# Variants of a minibinder against a DUF3887 domain-containing protein

The target was a DUF3887 domain-containing protein from Alteromonadales.

Target sequence: MELSRILLLTFLFSFQSNAEVFDAKSFFESSIDNTTAKAHEFVDLYLTQKNFKKAHEFLCSDIAERTPLSSLEAVYEQLNKFADLSKFKNPEIIDANVQLHKTEPYGLVNYVVVLKDKDNQKLTGYVSFRANNACMWGWRFQPMITKSFNS

Starting binder sequence: HVRDIFVLIEELDDVEFLLLAIEIYRSLPKEGRRIIVLASSDDEERQEELGRSSRDFLIKEGGVPEEDIEIILMDPDKEDVGDIIEKVFERR

All structures and binding outcomes described here were predicted by computation, and none was measured experimentally.

## The first helix and its preceding loop

The first design introduced L20M in the binder's first helix, where leucine lay against target F28 and L100. The mutation was predicted to be neutral, and the starting sequence remained the running best. Methionine kept target L100 and exchanged F28 for F22, apparently trading one hydrophobic contact for a comparable one.

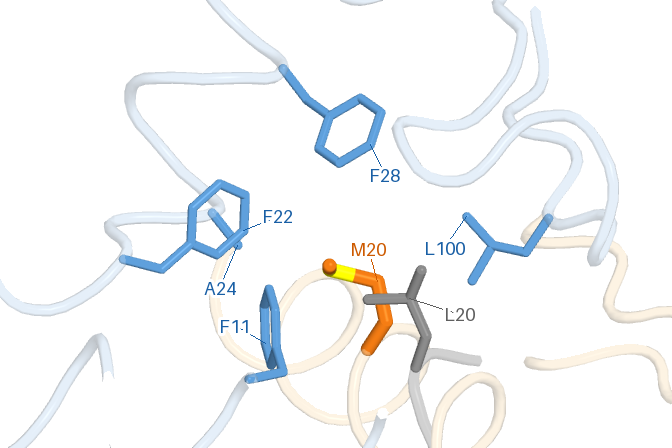
L20M near target F22, F28 and L100, with the old side chain in gray, the new one in orange and target residues in blue. These views use one predicted model apiece and draw its polar contacts as dashes; a bond that most other predictions lack is treated as absent in the text.

E10S and S27D altered a loop glutamate hydrogen-bonded to target H101 and a helical serine resting on target K25. The modelled interface deteriorated. S10 lost the hydrogen bond and only grazed target K102, while D27 stayed against K25 without forming a salt bridge. Either mutation could have been responsible.

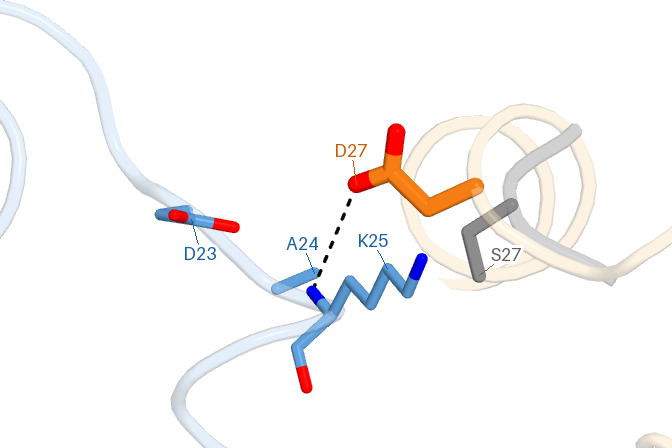
S27D beside target D23, A24 and K25.

L19R replaced a first-helix leucine that had no persistent contact with the target. Predicted affinity rose, and this design became the running best. Arginine made no lasting contact either, so the contacts did not explain the gain.

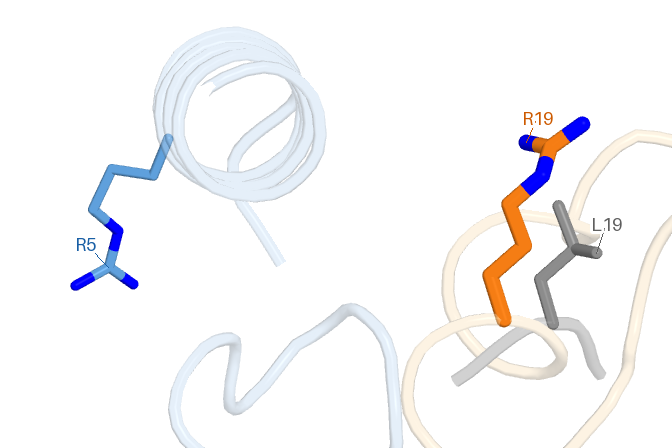
L19R, shown with target R5.

## The paired strand and its flanking helices

The next design combined F6N and F89W. Binder F6 lay against target N97 and Q99 and paired its backbone with V98 and L100, while F89, in the third helix, covered target I94, V112, V114 and T124. The pair was inferior by the score. N6 preserved the pairing and hydrogen-bonded to target N97, whereas W89 gained target D95 but lost V114 and T124. Reduced nonpolar packing at either site may have contributed.

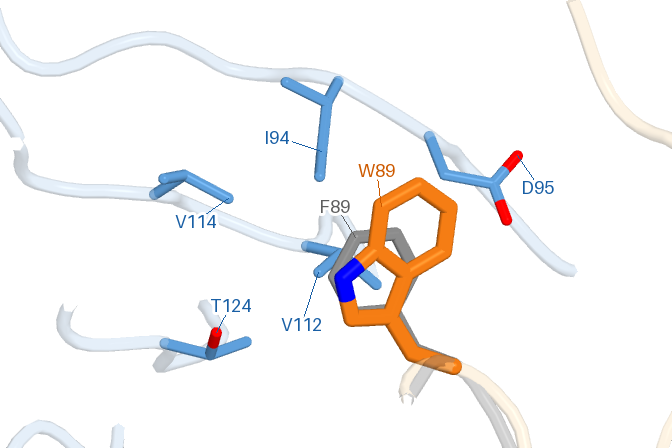
F89W among target I94, D95, V112, V114 and T124.

F6D and F89Y replaced the same two phenylalanines. By the model, this design was less likely to bind. D6 retained the backbone bonds but left target N97, and Y89 touched only target I94 and V112. Aspartate generally suits strands poorly, although its effect was not isolated.

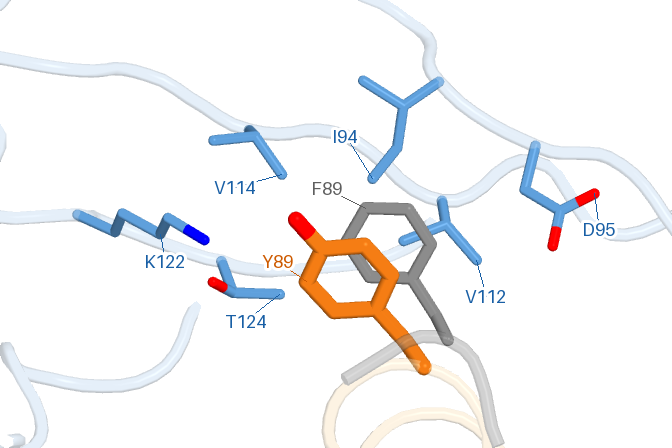
F89Y near target I94, V112, V114 and T124.

F17L changed the first-helix residue lying against target H101 and K102. The modelled interface improved, and the mutation joined L19R in the running best. Leucine touched the same two residues, so the contacts offered no clear reason; it may simply have fitted this target loop more easily.

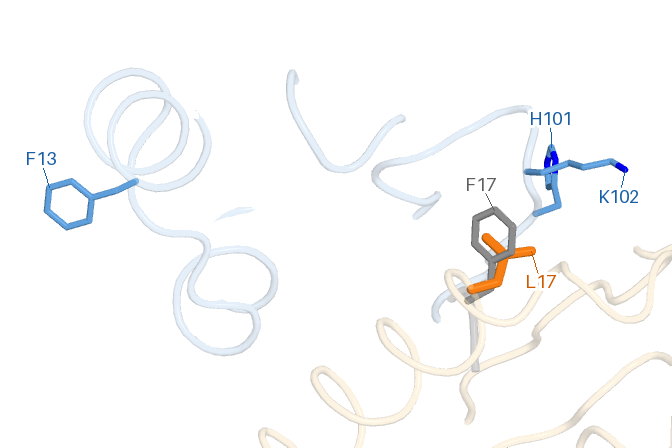
F17L with target F13, H101 and K102.

L8V was paired with A21L. Binder L8 touched target H101 and shared a backbone hydrogen bond with L100, which binder A21 only brushed. Predicted affinity fell sharply. V8 preserved its predecessor's contacts and L21 pressed against target L100, where the added bulk may have crowded the space between helix and strand.

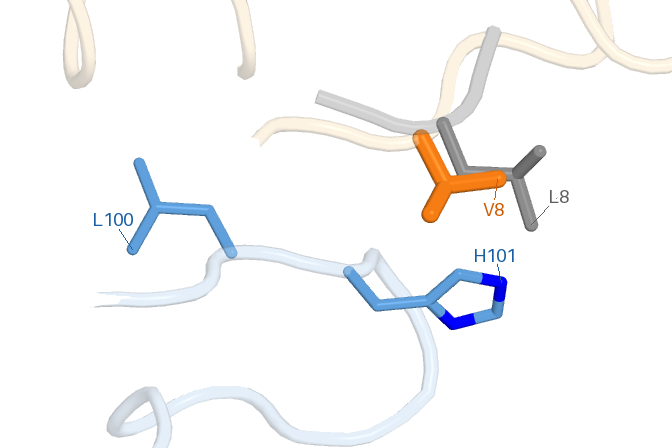
L8V beside target L100 and H101.

I24T placed a hydroxyl group where the binder's isoleucine met target F28 and L100. It was predicted to be deleterious. Threonine kept F28 but no longer reached L100, suggesting that this hydrophobic patch needed a larger nonpolar side chain to span it.

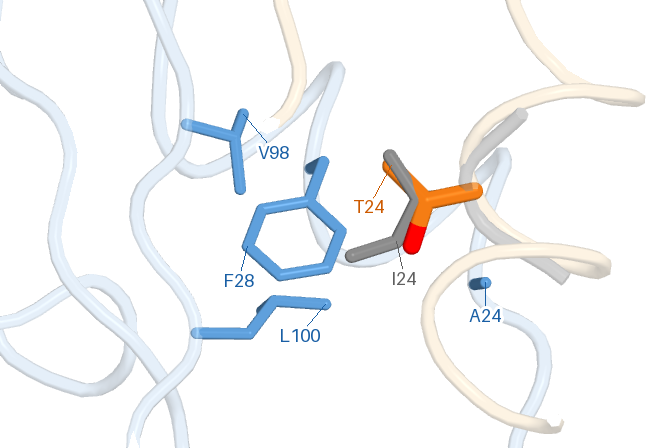
I24T facing target A24, F28, V98 and L100.

D4E lengthened a strand residue whose backbone was hydrogen-bonded to target V98. Predicted affinity was essentially unchanged. The glutamate lay near the like charge of target D95, but the backbone bond survived and was probably this position's main contribution.

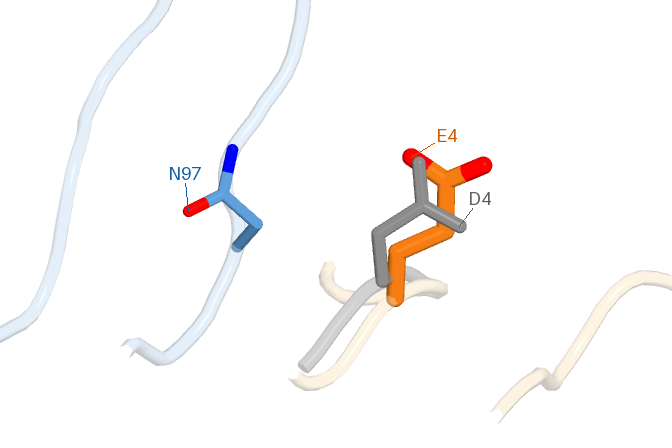
D4E near target N97.

E11A removed a loop carboxylate that made only glancing contact with target K102. The design was neither superior nor inferior by the score. Alanine had no sustained contact, consistent with a peripheral role for this position.

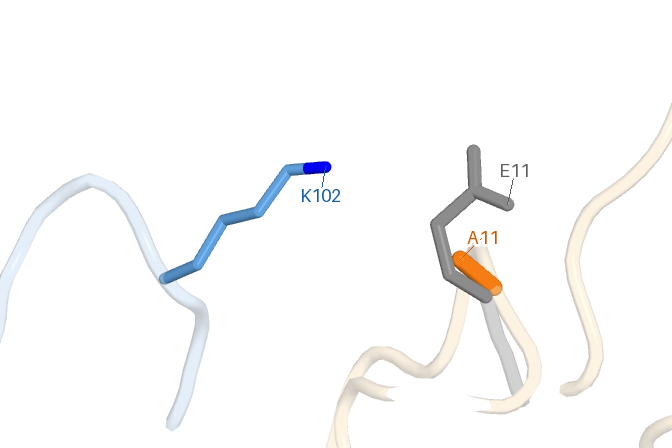
E11A near target K102.

L8V, at the strand position adjoining target L100 and H101, was then combined with E23Q, at a position that skimmed target A24. The modelled interface held level. Both residues kept their contacts, and binder E10 gained a hydrogen bond to target H101. This tolerance of valine implicated A21L in the earlier steep decline.

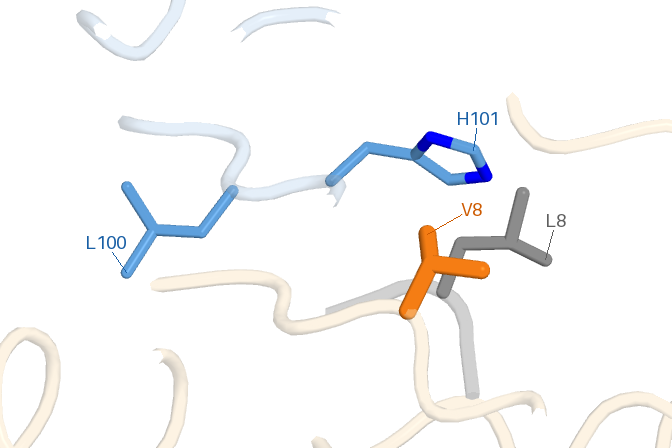
L8V, from the design containing E23Q, with target L100 and H101.

## Helical contacts with the target's sheet and hydrophobic patch

F89S removed a ring that, in the running best, rested on target I94, D95 and V112. The mutation was predicted to be neutral. Serine lost I94 but hydrogen-bonded to D95, perhaps in compensation. Since the ring was dispensable here, suspicion for the earlier paired losses shifted toward F6N and F6D, though larger rings at binder position 89 might also have fitted poorly.

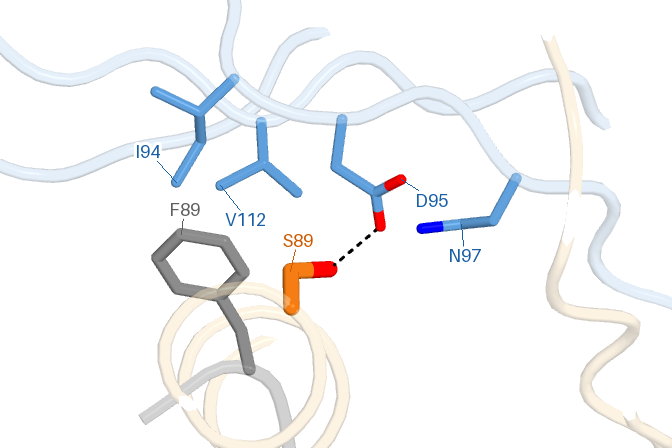
F89S with target I94, D95, N97 and V112.

F6Y and E86Y introduced tyrosines at the strand position beside target N97 and a third-helix position touching target Q142. By the model, the design was about as likely to bind as the running best. Y6 kept the strand pairing and added target Q99. Y86 spread across target T124, G125, Y126, R140 and Q142, hydrogen-bonding to the backbone of T124 and Q142. These additional contacts brought no net benefit, for reasons that remained unclear.

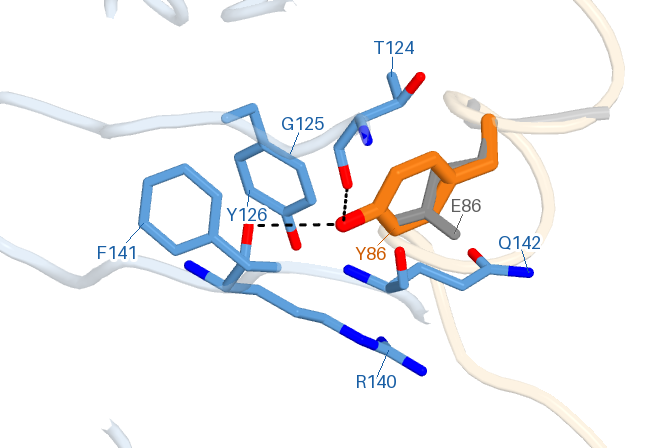
E86Y against target T124, G125, Y126, R140 and Q142.

E23M replaced the glutamate that scarcely reached target A24. Predicted affinity stayed about the same. Methionine settled against target F22 and A24, in a contact that may have been too exposed to matter.

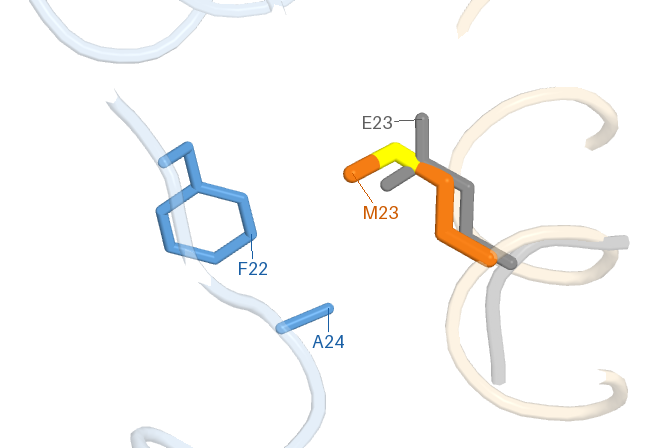
E23M beside target F22 and A24.

L17D and I24V changed the leucine against target H101 and K102 and the isoleucine bridging target F28 and L100. The modelled interface deteriorated severely. D17 hydrogen-bonded to the backbone of target K102 but lost H101, and V24, like threonine before it, fell short of target L100. The helix had probably been loosened at two points, whose separate costs were unknown.

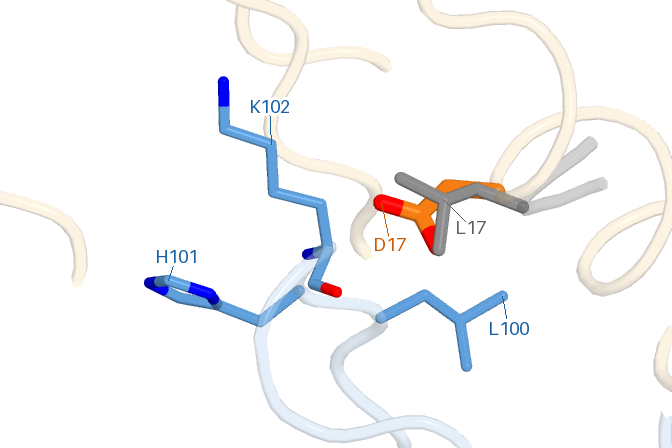
L17D near target L100, H101 and K102.

L20F and E86L altered the leucine then touching target F22 and L100 and the glutamate against target Q142. The pair was predicted to be beneficial and entered the running best. F20 contacted target F28, L100 and Y106, while L86 lay against target G125, Y126 and Q142. Both plausibly buried more nonpolar surface against aromatic residues, but neither could be credited alone.

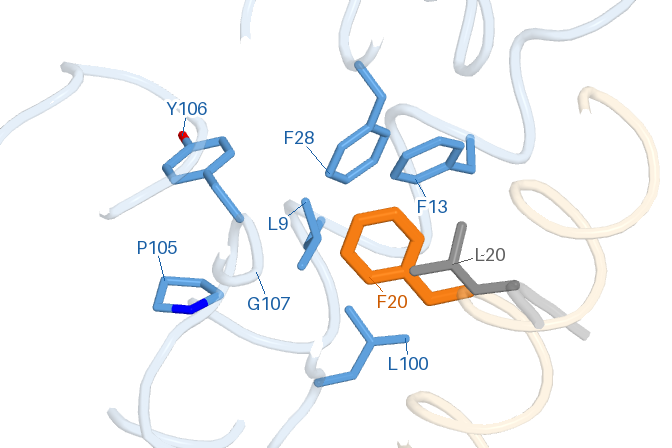
L20F among target F28, L100, P105 and Y106.

E90D shortened a third-helix glutamate in marginal contact with target T124. The design was comparable by the score and was not retained. Aspartate had no stable target contact, and although binder R92 gained a salt bridge to target D95, position 90 appeared to contribute little.

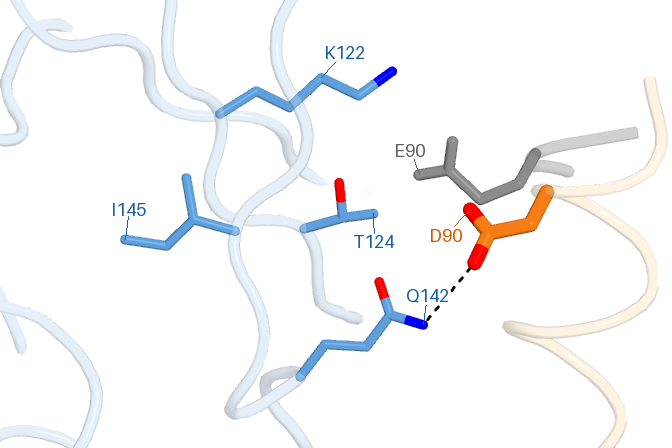
E90D with target K122, T124, Q142 and I145.

## The interface as a whole

The best design overall carried F17L, L19R, L20F and E86L, and its predicted affinity was far above that of the starting binder. Its interface was modelled with confidence.

Final binder sequence: HVRDIFVLIEELDDVELLRFAIEIYRSLPKEGRRIIVLASSDDEERQEELGRSSRDFLIKEGGVPEEDIEIILMDPDKEDVGDIILKVFERR

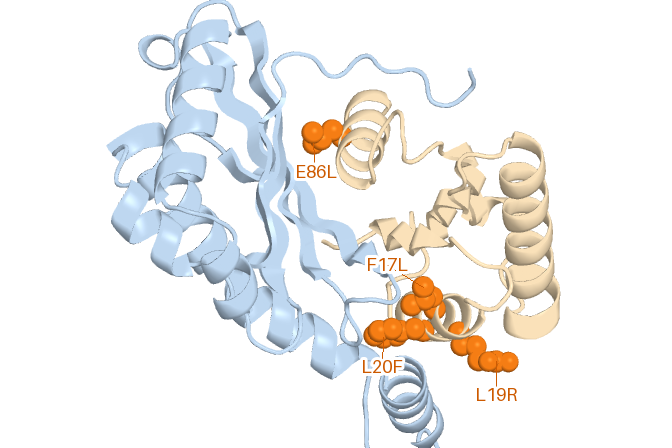
The final complex, with the target in pale blue, the binder in pale orange and side chains that differ from the start as orange spheres.

The predictions favored a binder whose strand paired, through the backbone of positions 4, 6 and 8, with target V98 and L100. Side chains at 4 and 8 tolerated conservative changes, while position 6 appeared to prefer an aromatic ring. On the first helix, the models favored leucine at 17 against target H101 and K102, with phenylalanine at 20 and isoleucine at 24 over target F28 and L100. Arginine at 19 helped without an evident contact. On the opposite flank, leucine at 86 met target Y126, although its benefit was seen only together with F20. Binder D80 and D83 formed salt bridges with target R140 but were never varied.

The predictions argued against smaller side chains at binder position 24. Less certainly, because the evidence came from paired mutations, they disfavored bulk at 21, aspartate at 17, small polar residues at 6, and E10S combined with S27D. Positions 11, 23 and 90 were indifferent to the substitutions tried, and position 89 accepted serine in place of its ring.